# Side-chain choices in a minibinder for a heme iron utilization protein

The target is a heme iron utilization protein from Chitinibacteraceae.

Target sequence: MNNTQSLRERLSKNPGVVLEGLAASAALPMNEVIECLPAAMWQRLAGEKMAELLLDMANWGDVTVIMHSSDVIMEFTGPIPAGEFSHGFFNLPGPTGLHGHLRVGNCAAIYVIERPFMGRDTASVLFTNHEGGVMFKVFLGRDSKGEISASQLEALHRFFEVAAV

Its site spans helix, strand and loop residues, mixing nonpolar side chains with charged ones. The binder is a helical minibinder of 75 residues.

Starting binder sequence: SPEPTPKAKALAKELVAAVAKLLGLDLTKKEREDAEAALAKQTEEQIEETIEEVKGLKDPEQIGFFHTEYDAAFN

This is the structural model for those sequences.
């Protein structure tokens, strides 16, 4: 019995489910669950593109960044500031807004997911580590009509077209 | 695209109510109607599966992940 085959069948019929729930129930890392989505709904880049993508995202305007641990799920809605790579980290400058230090060497792959959730289109970027777990996520922002930002979608698609392997 | 069926509309109302209860949301009339309209465009089977998923969510961590997805889609 192939667990990923069953998961692909479920996701082909309903791709708008919480993926972390599927990962837990199937005992699979998130990267394997993402790759069970319909092929048109996801793309993957090598993790070494992380700094380059974050620099591009600095031009996107407001997004929602989600970081989690076993203790918290934290969300920041706002711009990702232009950062700089130094000593193994991509450094987001302070003192206001989102700032901190992101260890780029831990990123094995970057996923884009474009899928419906409860009938609404969503677009997100998931940075995954070498164990296939999610380091953090970036959801594209929405315009005043509640649609995914057209300019952010264009930037996302342009980046992945140029960078895709 | 075809108009939603009466059953799909009823299921969409049920799902929005279940999500609001799960996440403790106080939706405005417009927010509720917009969510219901979006959901009603899915197949009846997809809406039913999501209702069962939502009603079965017990683990606070999984409820939290559902909440983040809902916020990304609707907020």
């Amino acid at each position: 019995m192939n667990n990923t085959q069953s998961l692909r069948e479920r996701l082909s019929k309903n791709p708008g489910v919480v993926l972390e729930g599927l990962a837990a129930s199937a005992a699979l890392p998130m990267n394997e669950v993402i790759e069970c989505l319909p092929a048109a709904m996801w793309q993957r880049l090598a993790g070494e593109k992380m700094a380059e993508l974050l620099l591009d995202m600095a031009n996107w305007g407001d997004v929602t960044v989600i970081m989690h641990s076993s203790d918290v799920i934290m969300e920041f809605t706002g711009p990702i500031p232009a950062g700089e790579f130094s000593h193994g980290f991509f450094n987001l400058p302070g003192p206001t807004g989102l700032h901190g230090h992101l260890r780029v060497g831990n990123c094995a792959a970057i996923y884009v997911i474009e899928r419906p959730f409860m009938g609404r289109d969503t677009a997100s970027v998931l940075f995954t580590n070498h164990e296939g777990g999610v380091m953090f996520k970036v959801f594209l922002g929405r315009d005043s009509k509640g649609e995914i930002s057209a300019s952010q979608l264009e930037a996302l698609h342009r980046f992945f077209e140029v960078a895709a392997v | 695209s075809p108009e939603p069926t009466p059953k799909a509309k009823a299921l969409a109302k049920e799902l929005v109510a279940a999500v609001a209860k799960l996440l403790g949301l106080d939706l405005t009339k417009k927010e509720r109607e917009d969510a219901e309209a979006a959901l009603a465009k899915q197949t009846e089977e997809q809406i039913e599966e999501t209702i069962e998923e939502v009603k079965g969510l017990k683990d606070p961590e999984q409820i939290g992940f559902f909440h983040t997805e809902y916020d990304a889609a609707f907020n």

All structures and binding effects here are computed, and none is an experimental measurement. Each candidate is made from, and compared with, the working design, meaning the best one so far.

## 1. Y70F

Binder Tyr70, in helix 4, rests against target Met118. Does the Y70F variant gain or lose affinity?

Prediction: Neither; computed affinity is about the same. Phenylalanine keeps the Met118 contact, suggesting that the hydroxyl adds little. Tyr70 stays.

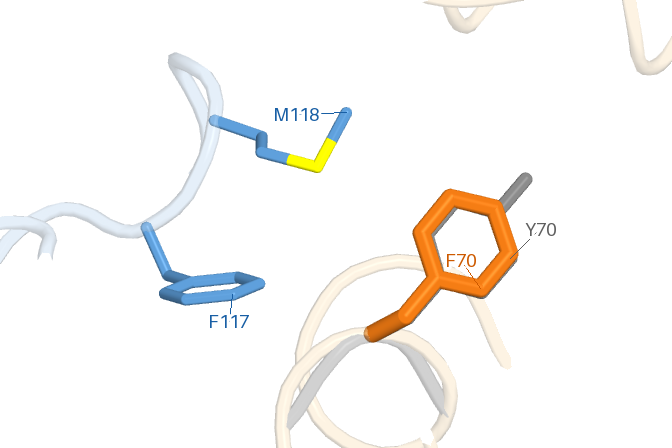
Y70F near target Phe117 and Met118, with the old side chain gray, the new one orange and target residues blue. In every panel, a dashed line is a polar contact in that particular model; the text counts only contacts that most of the models share.

## 2. E61M

Binder Glu61, in helix 4, has no lasting contact with the target. What happens to binding with E61M?

Prediction: It improves. Methionine reaches target Ser70 and Ile73, probably burying surface that a charged glutamate is poorly suited to cover. E61M enters the working design.

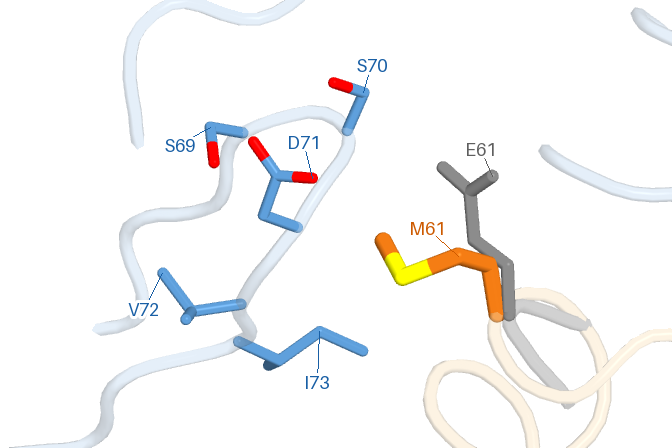
E61M beside target Ser69, Ser70 and Ile73.

## 3. A38N/E53Q

Binder Ala38, in helix 2, lies against target Gly119 and Arg120. Binder Glu53, in helix 3, touches target Val17 and hydrogen-bonds to the Val18 backbone. Does A38N/E53Q disrupt association?

Prediction: Yes, modelled association weakens. Both new residues keep the packing, but the Val18 bond disappears, as do hydrogen bonds from binder Gln42 and Ala73 to target Gly119 and Arg120. These losses may explain the decline, though neither substitution is isolated. Both are dropped.

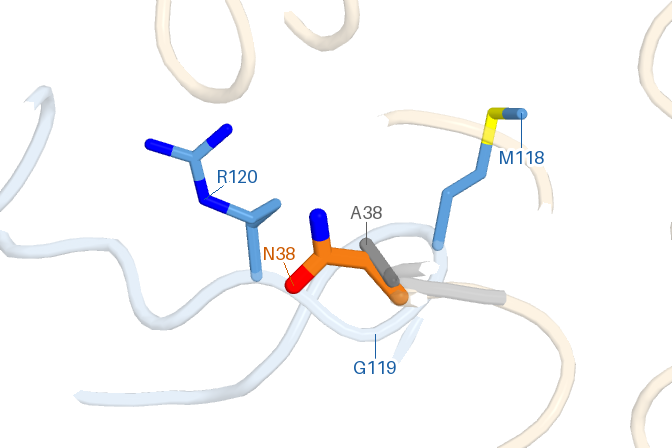
A38N beside target Met118, Gly119 and Arg120.

## 4. F66D

Binder Phe66, in helix 4, nestles among target Val18, Phe117 and Met118. Does F66D strengthen or weaken the complex?

Prediction: It weakens it greatly, and the binder can no longer be placed reliably. Aspartate likely removes extensive packing while forcing a charge into a nonpolar patch. Phe66 stays.

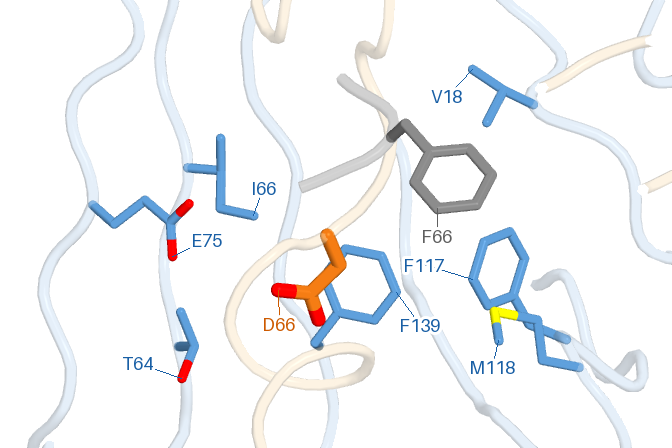
F66D laid onto the working design's pose, near target Val18, Phe117 and Met118.

## 5. E69D

Binder Glu69, in helix 4, forms a salt bridge with target Arg115, touches Phe117 and Phe139, and sits near the like-charged Glu20. How does E69D stack up against the working design?

Prediction: Roughly level. Aspartate loses only the Phe139 contact, which apparently matters little at this position. Glu69 stays.

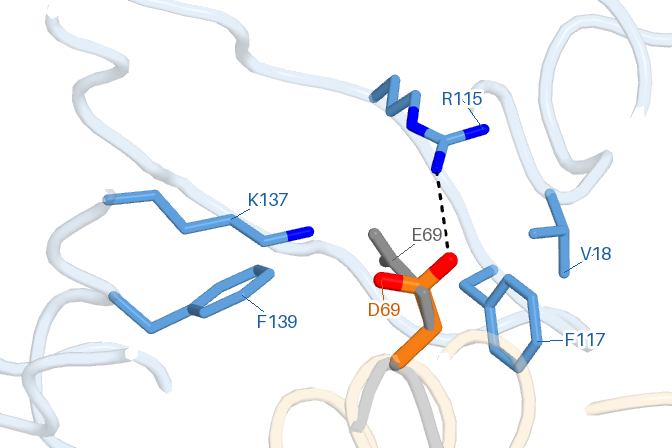
E69D near target Arg115, Phe117 and Phe139.

## 6. M61L/E69F

Binder Met61 covers target Ser70 and Ile73, while binder Glu69 pairs with target Arg115 beside Phe117 and Phe139. Does M61L/E69F gain or lose affinity?

Prediction: It loses a great deal of computed affinity. No dependable arrangement emerges, so contacts cannot explain why. A ring may crowd position 69, or branched leucine may fit poorly at 61. Neither is kept.

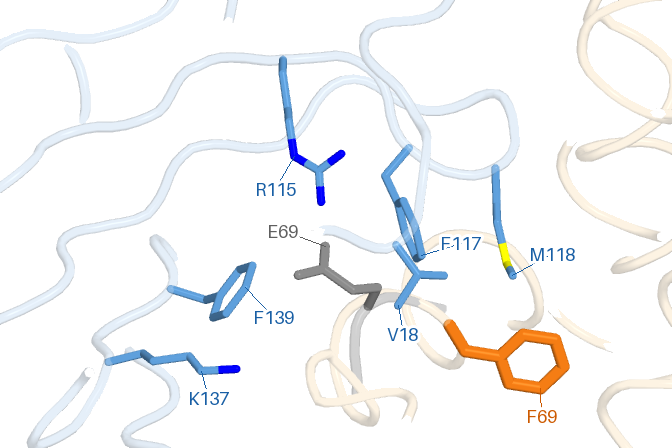
E69F near target Arg115, Phe117 and Phe139.

## 7. E69S

Binder Glu69 lies near both the positive Arg115 and the negative Glu20 of the target. What happens to binding with the small, neutral replacement E69S?

Prediction: It is roughly unchanged. Serine still touches target Phe117 but gives up the salt bridge along with the like-charge proximity, and those effects may cancel. The working design keeps Glu69.

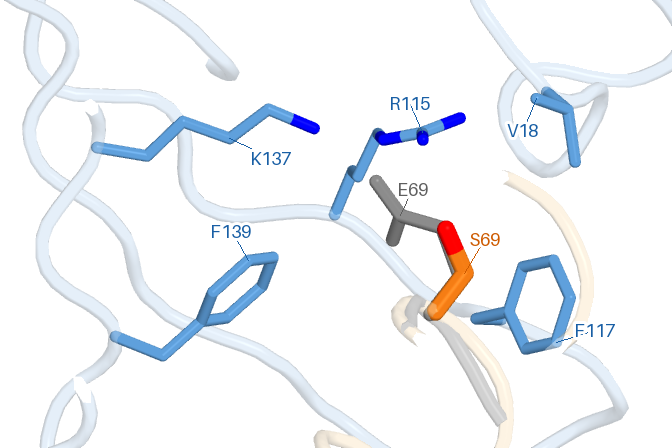
E69S near target Val18, Arg115 and Phe117.

## 8. F74R

Binder Phe74, near the end of helix 4, leans on target Met118 and Arg120. Does F74R disrupt association?

Prediction: No, modelled association is essentially unaffected. Arginine only grazes target Arg120 and Arg142, suggesting that the ring's packing is dispensable, although a new hydrogen bond from binder Thr50 to target Asn14 may compensate. Phe74 stays.

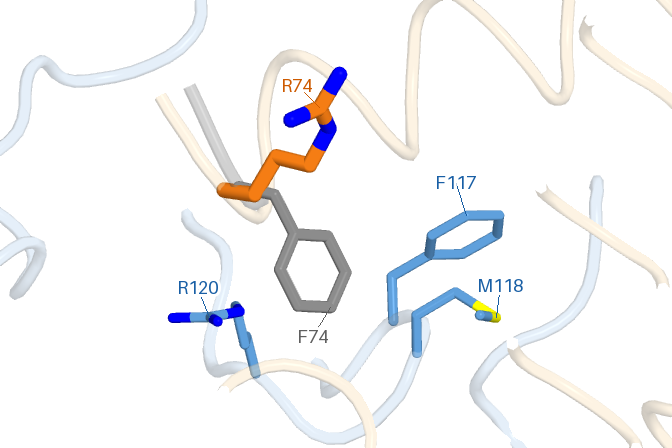
F74R beside target Phe117, Met118 and Arg120.

## 9. E49D

Binder Glu49, in helix 3, makes a salt bridge with target Arg10 and a hydrogen bond to Asn14. Does E49D strengthen or weaken the complex?

Prediction: It strengthens it. Aspartate keeps both interactions and settles against target Asn14, which also gains a hydrogen bond with binder Thr50. The shorter acid may sacrifice less flexibility to hold the same partners. E49D is carried forward.

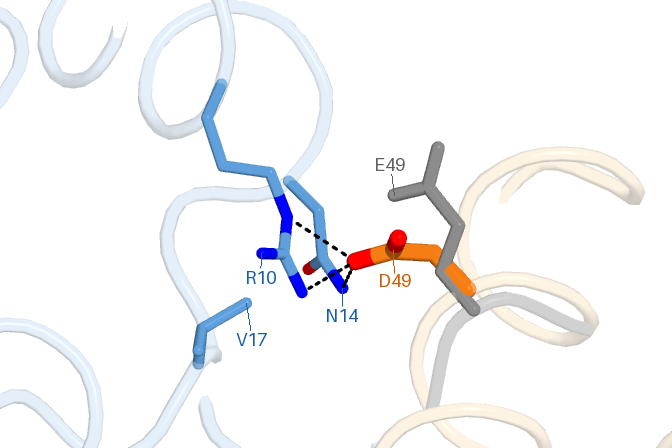
E49D near target Arg10, Asn14 and Val17.

## 10. L39K

Binder Leu39, in helix 2, meets target Met118. How does L39K compare with the working design on binding?

Prediction: Far behind it. Lysine still touches Met118, but binder Ala38 loses its contact with target Gly119, and binder Gln42 loses its hydrogen bond there. A partly buried charge probably unsettles the fit around this target loop. Leu39 stays.

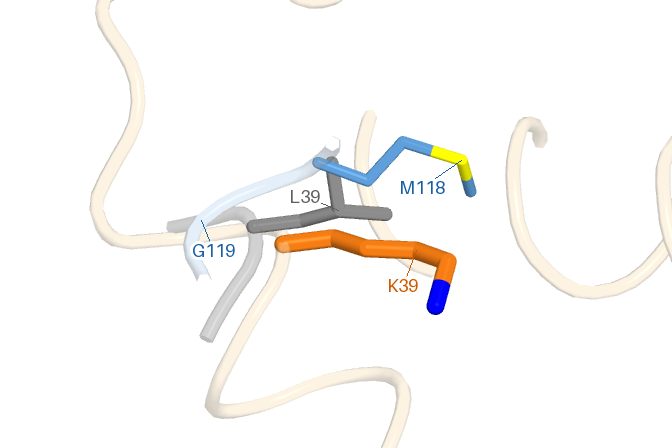
L39K beside target Met118 and Gly119.

## 11. M61Y/F66V

Binder Met61 contacts target Ser70 and Ile73, and binder Phe66 contacts target Val18, Phe117 and Met118. Does M61Y/F66V gain or lose affinity?

Prediction: Expected affinity falls sharply. Tyrosine lies along target His68, Ser69 and Ser70, leaving Ile73, while valine hardly reaches target Val18 and Phe117. An underfilled nonpolar patch would agree with F66D, but the tyrosine may share responsibility. Both are dropped.

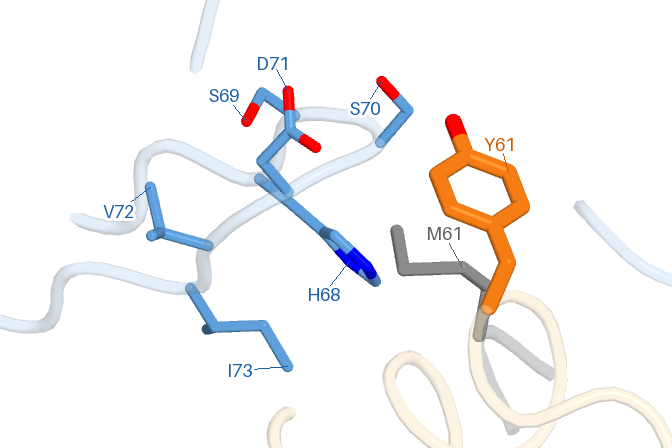
M61Y near target His68, Ser69, Ser70 and Ile73.

## 12. Q62Y/A73Y

In helix 4, binder Gln62 hydrogen-bonds to the backbone of target Gly21. Binder Ala73 touches target Phe117 and Arg120, and its backbone bonds to Arg120 and Arg142. What happens to binding with Q62Y/A73Y?

Prediction: It gets much weaker. Binder Tyr62 covers target Glu20, Gly21 and Ala24, and binder Tyr73 adds packing and a hydrogen bond to target Met118. However, binder Leu15 and Phe74 lose Met118, so the added bulk may displace existing contacts. The two effects cannot be separated, and neither tyrosine is kept.

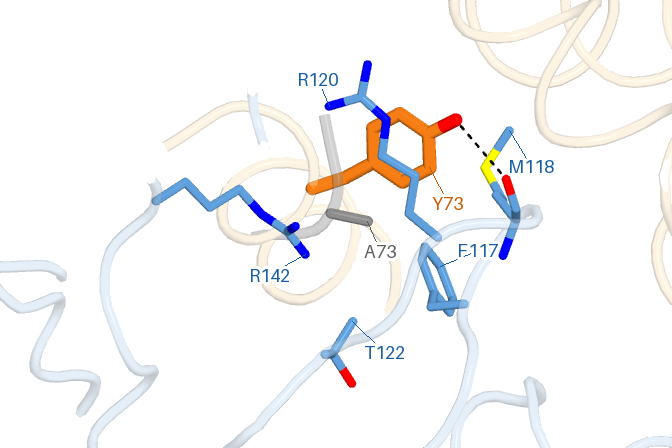
A73Y among target Phe117, Met118, Arg120 and Arg142.

## 13. A38Y

The methyl group of binder Ala38 sits by target Gly119 and Arg120. Does A38Y disrupt association?

Prediction: Yes, computed association suffers. Tyrosine touches the same residues, so the contacts offer no clear cause. Together with the candidate containing A38N, this suggests a preference for a small side chain. Ala38 stays.

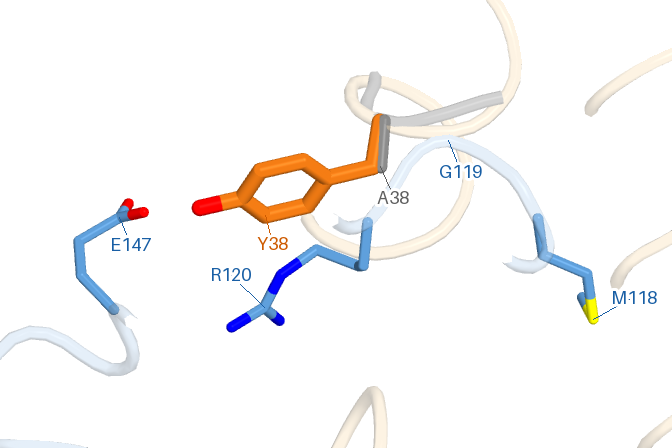
A38Y near target Gly119, Arg120 and Glu147.

## 14. L39A/Q62M

Binder Leu39 rests on target Met118, and binder Gln62 bonds to the backbone of target Gly21. Does L39A/Q62M strengthen or weaken the complex?

Prediction: It strengthens it. Binder Ala39 forms a backbone-to-backbone hydrogen bond with target Met118, and binder Met62 lies across target Glu20 and Gly21, although some contact with Gly119 is lost. Alanine may let helix 2 approach more closely, and methionine may add useful packing. Neither can be credited alone, and both join the working design.

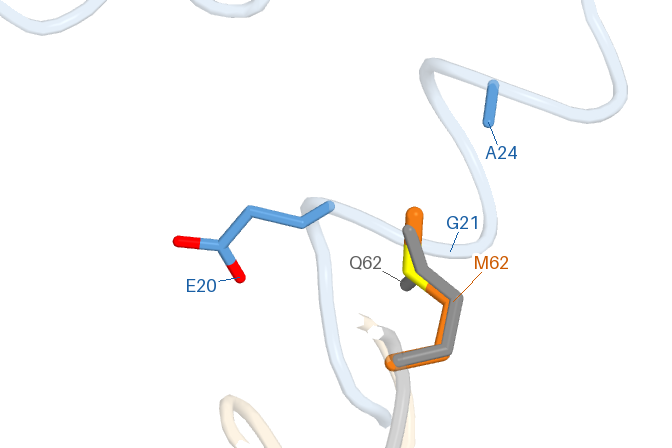
Q62M beside target Glu20, Gly21 and Ala24.

## 15. T28S

Binder Thr28 occupies a loop and makes no persistent target contact. How does T28S stack up against the working design?

Prediction: About even. Serine also stays clear of the target, so the missing methyl group presumably has little to affect. Thr28 stays.

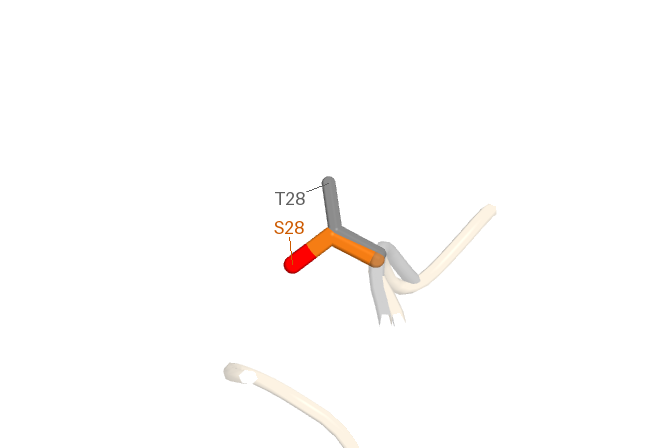
T28S, with no target residue close enough to draw.

## 16. T68S/A73F

Binder Thr68, in helix 4, touches target Ile66 and Glu75. Binder Ala73 meets target Phe117 and bonds through its backbone to Arg120 and Arg142. Does T68S/A73F gain or lose affinity?

Prediction: It loses affinity in the model. Serine trades its packing for a hydrogen bond to target Glu75, while phenylalanine reaches target Phe117, Thr122 and Phe139. Binder positions 72 and 73 both lose their backbone bonds to target Arg142. As with A73Y, bulk may shift the helix end, but neither ring is tested alone. The pair is dropped.

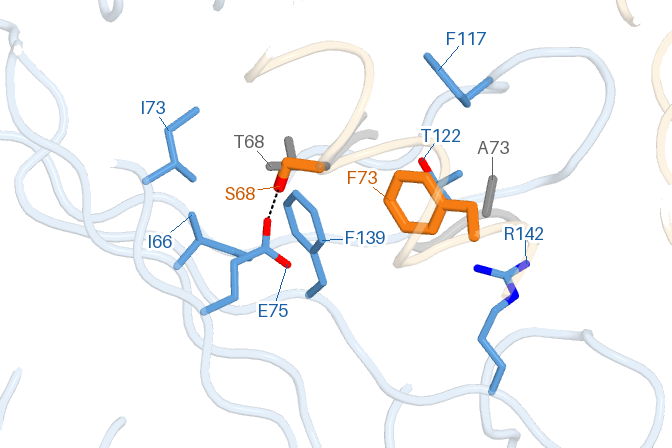
T68S/A73F near target Ile66, Glu75, Phe117, Phe139 and Arg142.

## 17. A17R

Binder Ala17, in helix 1, has no regular partner on the target. What happens to binding with A17R?

Prediction: Very little changes. Arginine finds no partner either, probably because it is too far from the site. Ala17 stays.

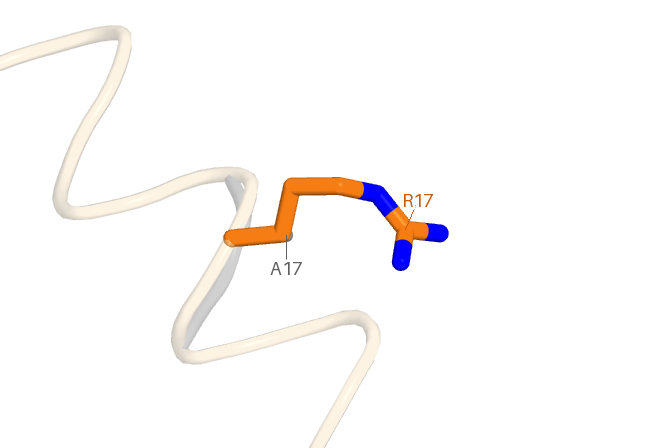
A17R, with no target residue within drawing range.

## 18. Q46I

Binder Gln46, in helix 3, hydrogen-bonds to the backbone of target Lys13 and touches Asn14. Does Q46I disrupt association?

Prediction: No, expected association is about the same. Isoleucine keeps the Asn14 contact and loses the hydrogen bond. That bond may be worth little, or may be offset by one regained between binder Gln42 and target Gly119. Gln46 stays.

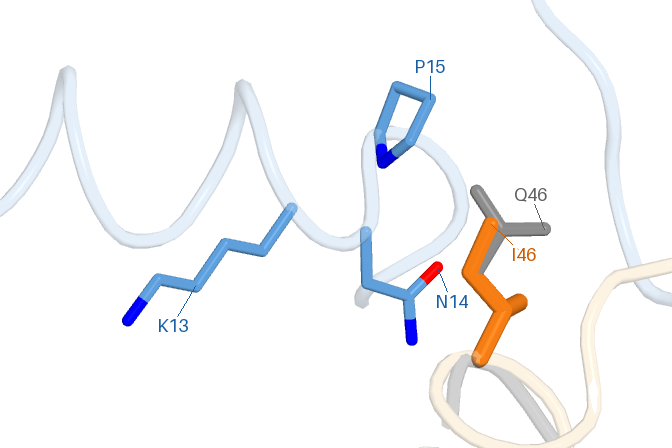
Q46I beside target Lys13, Asn14 and Pro15.

## What the target wants from a binder

The best design is candidate 14, which carries L39A/E49D/E61M/Q62M. It is predicted to bind far better than the start, with a confidently modelled interface.

Final binder sequence: SPEPTPKAKALAKELVAAVAKLLGLDLTKKEREDAEAAAAKQTEEQIEDTIEEVKGLKDPMMIGFFHTEYDAAFN

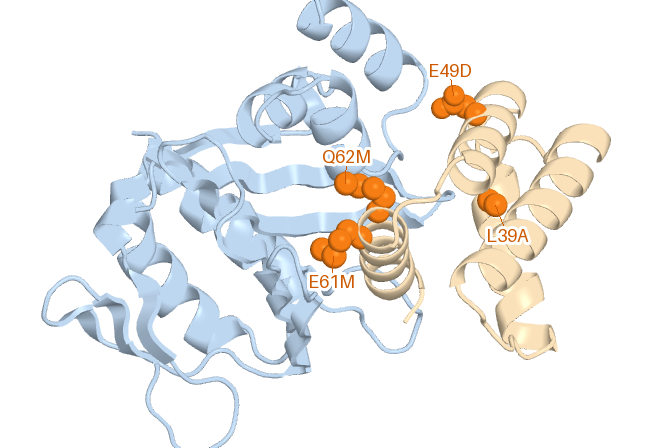
The final complex, with the target pale blue, the binder pale orange and side chains that differ from the start as orange spheres.

The predictions favor a nonpolar center, with binder Phe66 filling the patch formed by target Val18, Phe117 and Met118. Nearby, they favor flexible methionine at binder position 61, against target Ser70 and Ile73, and methionine at 62 together with alanine at 39. Alanine also appears to suit binder positions 38 and 73, which lie close to target Arg120.

On the polar side, they favor a short acid at binder position 49, facing target Arg10 and Asn14. Hydrogen bonds from binder Glu53 to target Val18, and from the end of helix 4 to target Arg142, seem worth preserving. Binder positions 17, 28, 46, 70 and 74 tolerate the replacements tried, and 69 accepts aspartate or serine.

The predictions disfavor aspartate at binder position 66, lysine at 39 and tyrosine at 38. Paired substitutions also caution, less conclusively, against shrinking 66 or placing aromatic rings at 61, 62, 69 or 73.